The target is a DUF1580 domain-containing protein from Planctomycetaceae: MINLKTETLLTLREATERVPGSPHVSTLHRWVKHGLKGIRLESCLVGGRRVTSVEAVGRFSHAITEKVDQRLSATTNDASASFDEVAAELVRAGL

The starting binder is a nanobody: DVQLVESGGGLVQPGGSLRLSCAASESYISINPMAWYRQGPGEQRELVAVILNFGNTLYADSVKGRFTISRDNAKNMVYLLMSNLRPEDTAVYYCNRVRGSPWGQGTQVTVSS

The site has two main parts. The nanobody's CDR2 loop meets a surface that includes target Val19, Pro20, Val57, Ser61, Thr65 and the terminal Leu95. A target helix carrying Phe83, Asp84, Ala87, Ala88 and Val91 lies against residues from the framework and all three CDRs. Numbering is sequential along each chain and follows no antibody scheme. All structures here are computed, so every effect on binding is a prediction rather than a measurement. Each candidate is made from, and compared with, the best design so far, called the reference.

The first candidate changes Pro33 to Thr, Phe54 to Ile and Val98 to Ile, and computed binding goes down sharply. In CDR2, Ile54 reaches target Trp31 but gives up the phenyl ring's contacts with target Pro20 and Val57. Thr33 in CDR1 adds a hydrogen bond to the backbone of target Leu95, and Ile98 in CDR3 keeps valine's partners. Binder Leu47, Leu52 and Leu58 also lose contacts, so looser packing may outweigh the new bond. The starting design remains the reference.

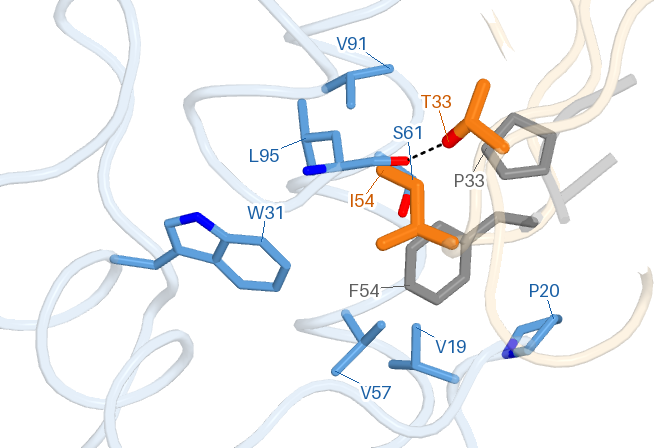
Phe54 to Ile and Pro33 to Thr near target Val19, Trp31 and Val91, with old side chains gray, new ones orange and target residues blue. Here and below, any dashes link polar atoms that lie close in one sampled model; some don't hold up in repeat predictions, and the text doesn't count them.

Changing Ser30 to Arg, Phe54 to Trp and Val98 to Ile gives a predicted gain. Arg30 in CDR1 rests on target Pro20, where serine had no lasting partner. Trp54 trades target Pro20 and Ser61 for Leu28 and Trp31, and forms hydrogen bonds with the target backbone at Gly94 and Leu95. The larger indole plausibly fills this hydrophobic surface better, although its contribution is not isolated. Ile98 stays on target Ala88 and Val91. All three substitutions enter the reference.

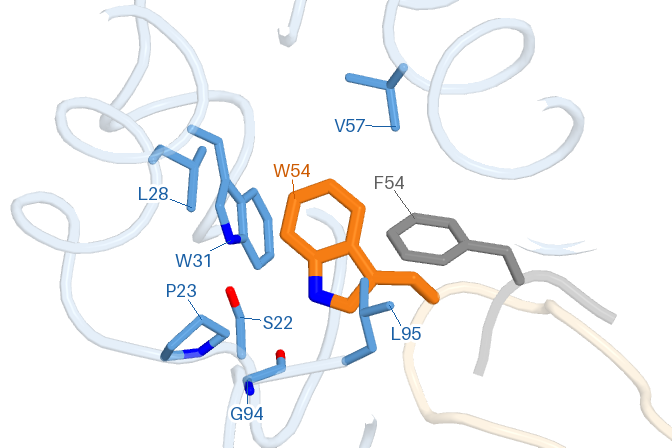
Phe54 to Trp among target Leu28, Trp31, Val57 and Gly94.

Leu58 to Trp, Tyr59 to Leu and Ile98 to Leu are together predicted to be very damaging. In the reference, CDR2's Leu58 lies against target Val68 and Phe83, while Tyr59 only grazes that phenylalanine. The candidate cannot be placed reliably on the target, so its contacts are unknown. Crowding by tryptophan is one possibility, and a poorer fit of Leu98 against the helix is another.

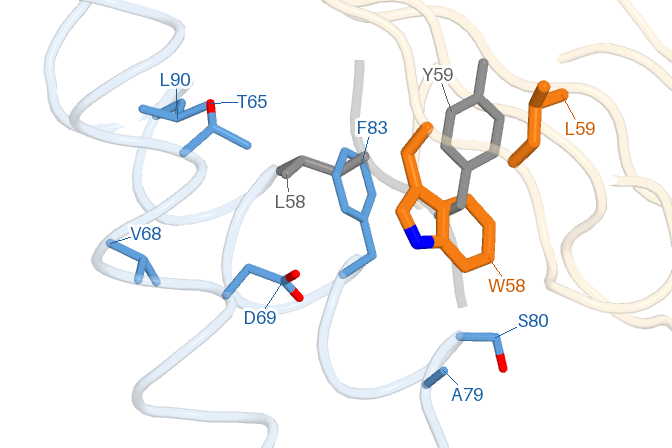
Leu58 to Trp and Tyr59 to Leu near target Thr65, Val68 and Phe83.

With Ile31 to Glu, Trp54 to Phe and Arg99 to His, predicted affinity decreases. Phe54 lacks tryptophan's hydrogen bonds and its reach to target Leu28 and Trp31. In CDR3, His99 loses arginine's salt bridge to target Asp84, and in CDR1, Glu31 finds no steady partner. Either the smaller ring or the missing charge could account for the loss, and the candidate is dropped.

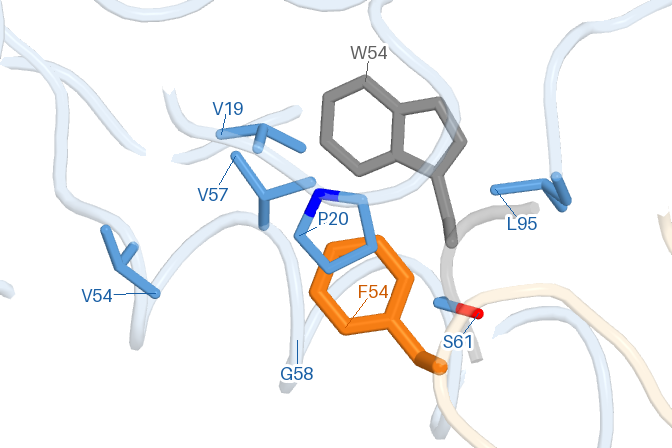
Trp54 to Phe beside target Val19, Pro20, Val57 and Ser61.

The candidate with Asn53 to Arg and Asn56 to Ala, both in CDR2, is expected to be a stronger binder. Arg53 keeps asparagine's hydrogen bonds to the target backbone at Gly21 and Leu95, adds one at Gly94, and lies against target Val19, Gly21 and Leu95. Its long chain and polar tip seem suited to a patch mixing nonpolar groups with exposed backbone. Ala56 gives up hydrogen bonds to target Ser61 and Thr65 but touches both residues. The pair is carried forward.

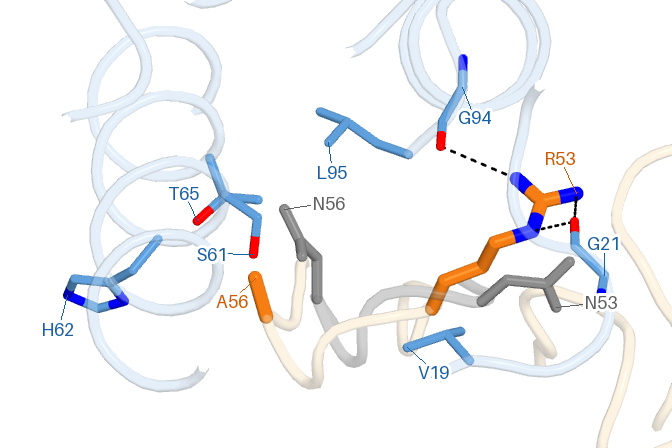
Asn53 to Arg and Asn56 to Ala with target Gly21, Ser61, Thr65 and Gly94.

Computed binding goes up with Gly55 to Asp and Leu58 to Thr. Their own contacts do not explain why: Asp55 has no steady partner, and Thr58 meets target Thr65 and Phe83 as leucine did. Nearby, Trp54 gains a hydrogen bond to the backbone of target Ala15 and Leu52 regains target Leu90, while some other contacts lapse. The benefit may therefore come from how CDR2 settles as a whole. This candidate becomes the reference.

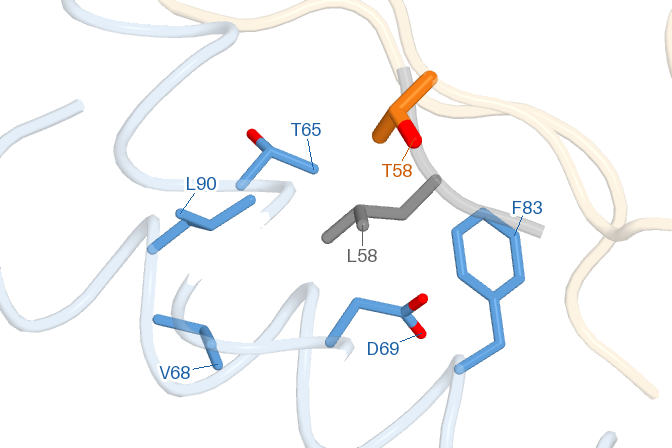
Leu58 to Thr beside target Thr65, Val68 and Phe83.

Leu52 to Ile with Tyr59 to Phe brings a large predicted loss, leaving the reference unchanged. Leu52 normally sits against target Leu90 and Leu95, but this candidate yields no dependable complex. Both substitutions look conservative, yet moving a branch closer to the backbone or removing a hydroxyl could disturb the shape of CDR2.

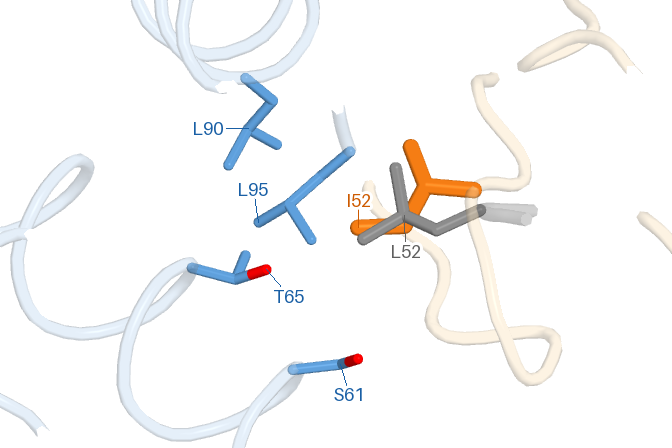
Leu52 to Ile near target Leu90 and Leu95.

Changing Leu52 to Gln and Arg53 to Tyr makes predicted affinity decrease steeply. The binding geometry is uncertain, so the old contacts are the only guide. Glutamine would bring a polar amide to two target leucines, and tyrosine may be unable to reproduce arginine's bonds to the target backbone.

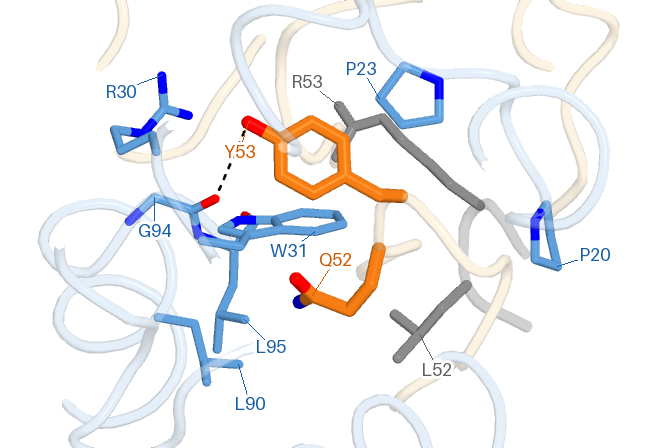
Leu52 to Gln and Arg53 to Tyr with target Pro20, Trp31, Leu90 and Leu95.

At the same positions, Leu52 to Trp and Arg53 to Glu are predicted to be severely damaging. No trustworthy arrangement emerges. Tryptophan may be too bulky for the space beside target Leu90, and glutamate's carboxylate cannot donate hydrogen bonds to backbone carbonyls as arginine can.

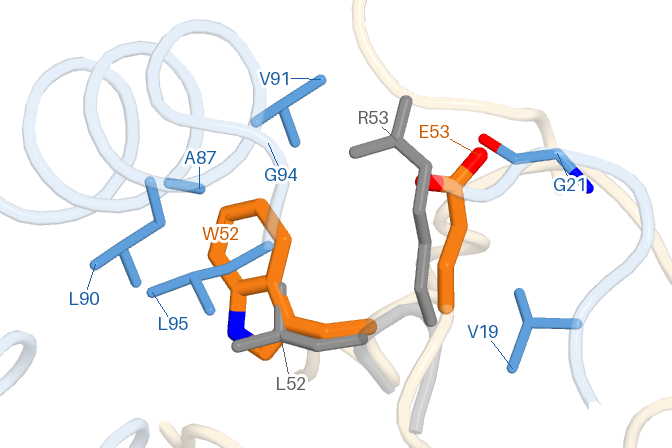
Leu52 to Trp and Arg53 to Glu, overlaid on the reference pose near target Gly21, Leu90 and Leu95.

A candidate carrying Thr58 to Glu and Tyr59 to Val is expected to be a much weaker binder. Its position on the target is unresolved. Glutamate would put a charge where threonine meets target Thr65 and Phe83, and partly burying that charge could be costly. Valine also removes an aromatic ring that may support the binder's own structure.

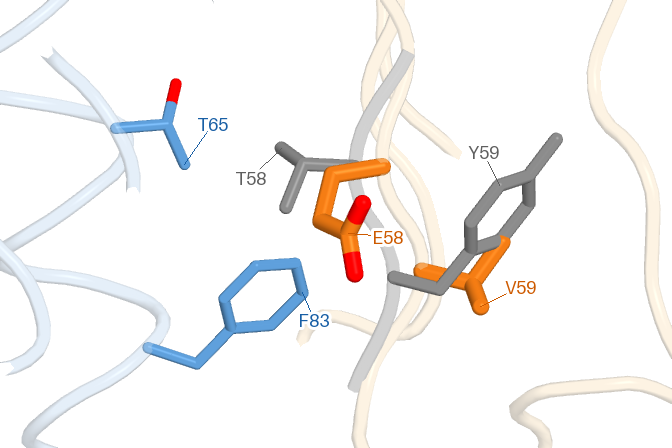
Thr58 to Glu and Tyr59 to Val, overlaid on the reference pose beside target Thr65 and Phe83.

Pro33 to Phe and Ile98 to Ala send computed binding far down. In the reference both residues touch target Val91, and Ile98 also covers target Ala87 and Ala88. The new contacts cannot be read reliably, but phenylalanine may crowd this helix face while alanine leaves part of it uncovered.

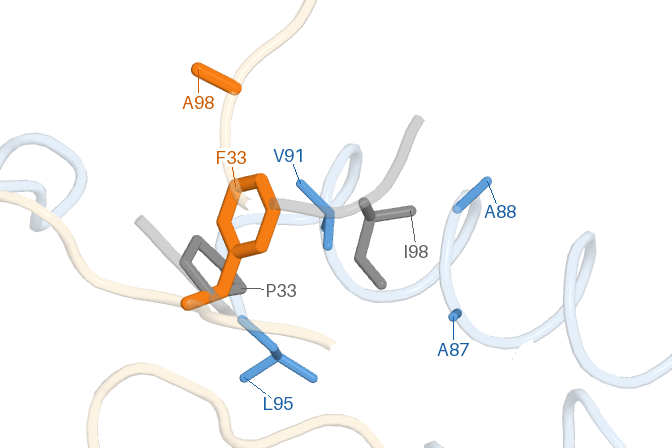
Pro33 to Phe and Ile98 to Ala, overlaid on the reference pose at target Ala87, Ala88 and Val91.

Pairing Arg53 to Tyr with Ile98 to Pro produces a large predicted loss, with no convincing model of the complex. Both parts of the site could suffer. Tyrosine removes the arginine side chain near target Gly21 and Gly94, while proline constrains the CDR3 backbone where it meets the helix.

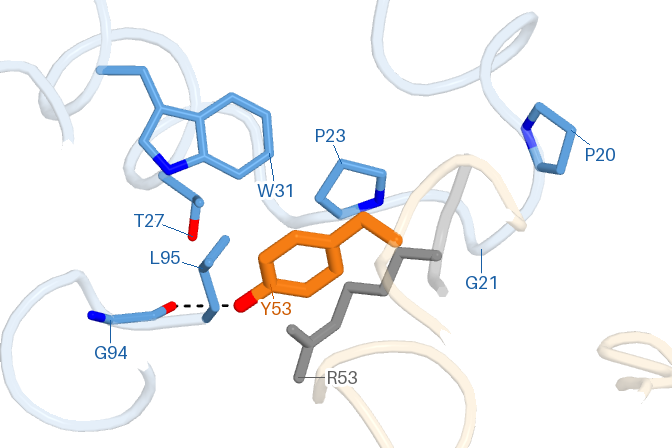
Arg53 to Tyr among target Pro20, Gly21, Trp31 and Leu95.

For Arg30 to Ala and Leu52 to Gly, predicted affinity decreases greatly. The candidate's placement is doubtful, but the substitutions strip away side chains that covered target Pro20, Leu90 and Leu95. Lost packing is a reasonable explanation, and glycine may also make CDR2 too flexible.

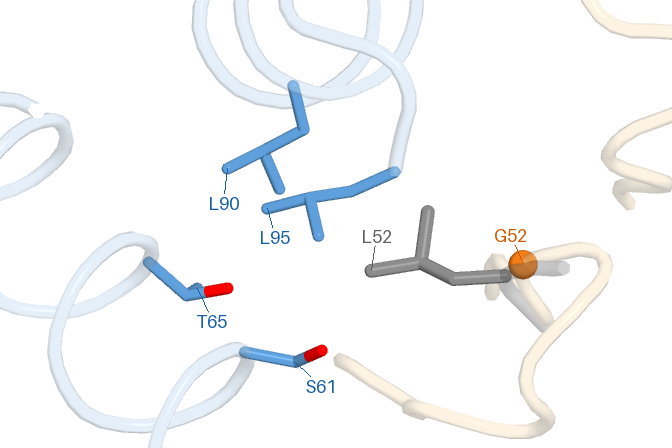
Leu52 to Gly, overlaid on the reference pose near target Leu90 and Leu95.

Ile31 to Leu and Arg53 to Lys are predicted to be highly damaging. The local contacts hardly account for this: Leu31 still touches target Pro20, and Lys53 keeps the hydrogen bonds while trading packing against target Val19 for Gly21. Next door, however, Trp54 loses target Leu28 and its bond to target Ala15. Even similar side chains may thus matter through the way they position a neighbor.

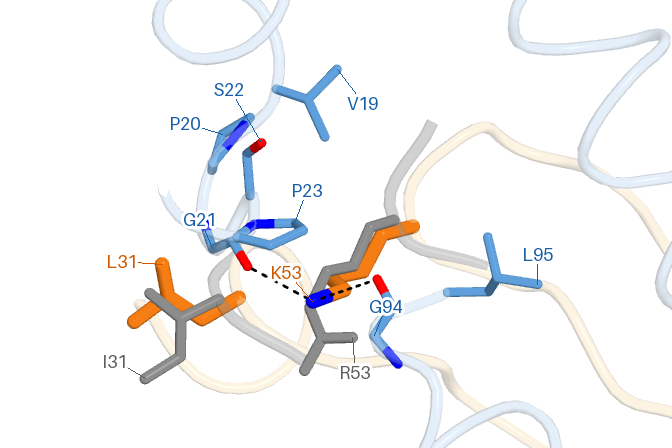
Ile31 to Leu and Arg53 to Lys with target Val19, Pro20, Gly21 and Gly94.

With Ile31 to Asn and Trp54 to Ser, the nanobody is expected to be a far weaker binder. The reference's Trp54 is surrounded by target Val19, Ser22, Pro23, Leu28, Trp31 and Val57, a space that serine is probably too small to fill. Asparagine may also suit target Pro20 less well than isoleucine. No reliable structure is available to check either idea.

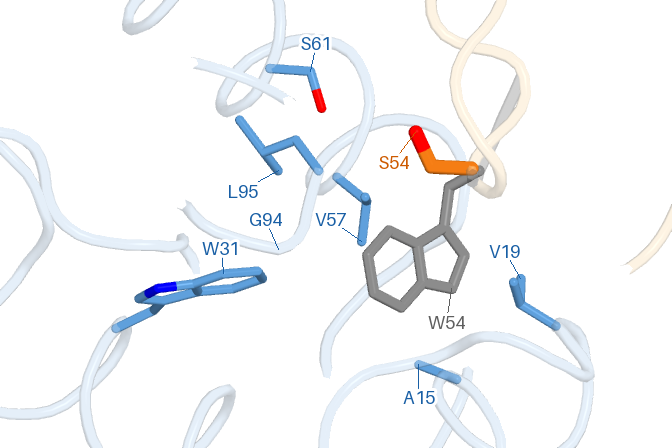
Trp54 to Ser, overlaid on the reference pose among target Ala15, Val19, Trp31 and Val57.

Combining Thr58 to Arg, Tyr59 to His and Ile98 to Leu makes computed binding go down heavily, and the binding mode becomes unclear. Arginine may fit poorly in threonine's place between target Thr65 and Phe83. Leucine also changes the shape presented to target Val91, so no single substitution can be blamed.

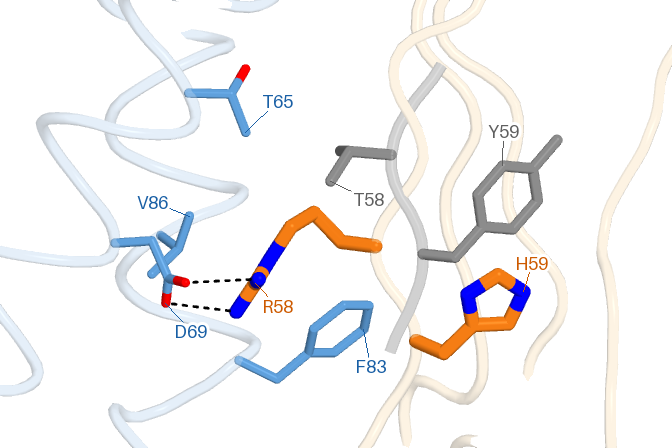
Thr58 to Arg and Tyr59 to His near target Thr65, Asp69 and Phe83.

Arg30 to Lys, Thr58 to Lys and Arg99 to Trp give a large predicted loss. In the reference, Arg99 forms salt bridges with target Asp84 and Glu85, which neutral tryptophan cannot replace. Lys58 would also bring a long, charged chain toward target Phe83. These are possible causes only, since the modeled complex is unreliable.

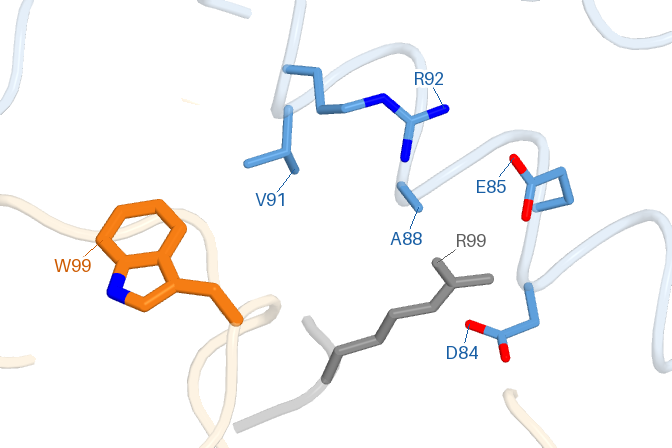
Arg99 to Trp, overlaid on the reference pose beside target Asp84, Glu85 and Arg92.

With Arg30 to Lys, Ala56 to Gly and Tyr59 to Arg, predicted affinity decreases. Locally the changes look helpful: Lys30 keeps target Pro20, the Gly56 backbone bonds to target Ser61, and Arg59 makes a new salt bridge with target Asp69. Yet Trp54 again loses its contacts with target Ala15 and Leu28, which suggests that new polar contacts do not make up for a less well seated tryptophan.

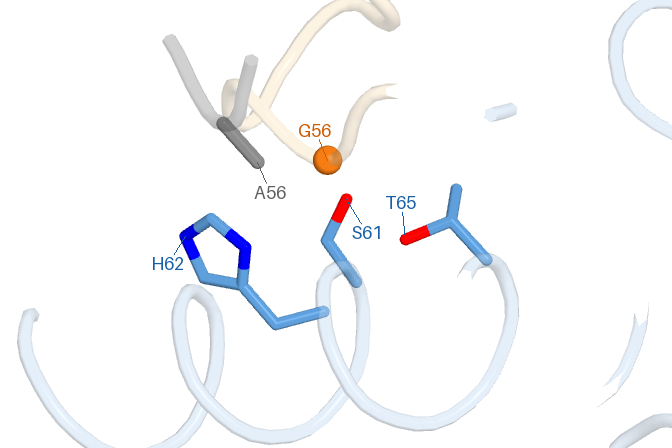
Ala56 to Gly beside target Ser61, His62 and Thr65.

Ala56 to Leu and Arg99 to Leu are predicted to be very damaging, and the nanobody has no well-defined placement. Leu99 cannot pair with the charges of target Asp84 and Glu85. Leu56 adds bulk where alanine just brushes target Ser61, and might push CDR2 out of position.

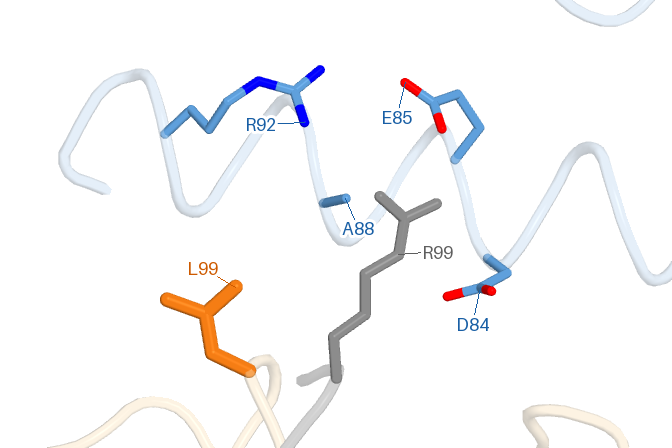
Arg99 to Leu, overlaid on the reference pose near target Asp84, Glu85 and Ala88.

The best design overall combines Ser30 to Arg, Asn53 to Arg, Phe54 to Trp, Gly55 to Asp, Asn56 to Ala, Leu58 to Thr and Val98 to Ile. It is expected to be a much stronger binder than the starting nanobody, and its interface is modeled with confidence.

Its sequence is: DVQLVESGGGLVQPGGSLRLSCAASESYIRINPMAWYRQGPGEQRELVAVILRWDATTYADSVKGRFTISRDNAKNMVYLLMSNLRPEDTAVYYCNRIRGSPWGQGTQVTVSS

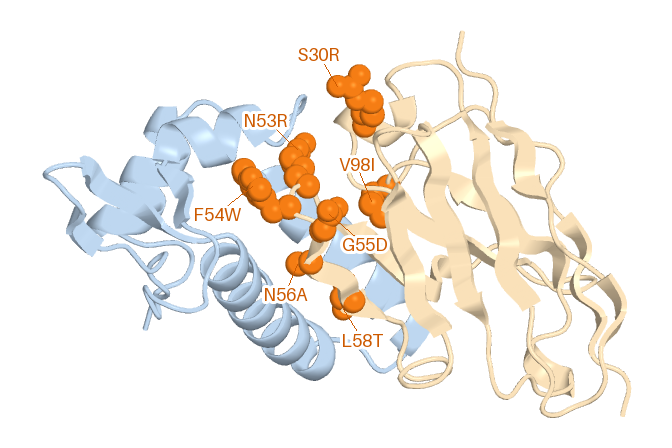
The final complex, with the target pale blue, the binder pale orange and side chains that differ from the start as orange spheres.

The predictions favor a binder anchored by CDR2: Leu52 against target Leu90 and Leu95, Arg53 bonded to the target backbone, and Trp54 in the hydrophobic patch around target Val19, Leu28 and Trp31. Nearby they favor compact Ala56 and Thr58, accompanied by Asp55, with Arg30 and Ile31 covering target Pro20. Along the helix, the preferred pattern is nonpolar packing, with binder Leu47, Val50 and Ala60 at target Phe83 and binder Pro33 and Ile98 at target Val91, plus a positive Arg99 facing target Asp84 and Glu85.

Because substitutions come in groups, each single-position preference is an inference. With that caution, the predictions argue against shrinking binder residue 54, placing bulky or charged side chains at 58, or removing the charge at 99. They also discourage replacing Leu52, Arg53, Tyr59 or Ile98, even with close chemical relatives.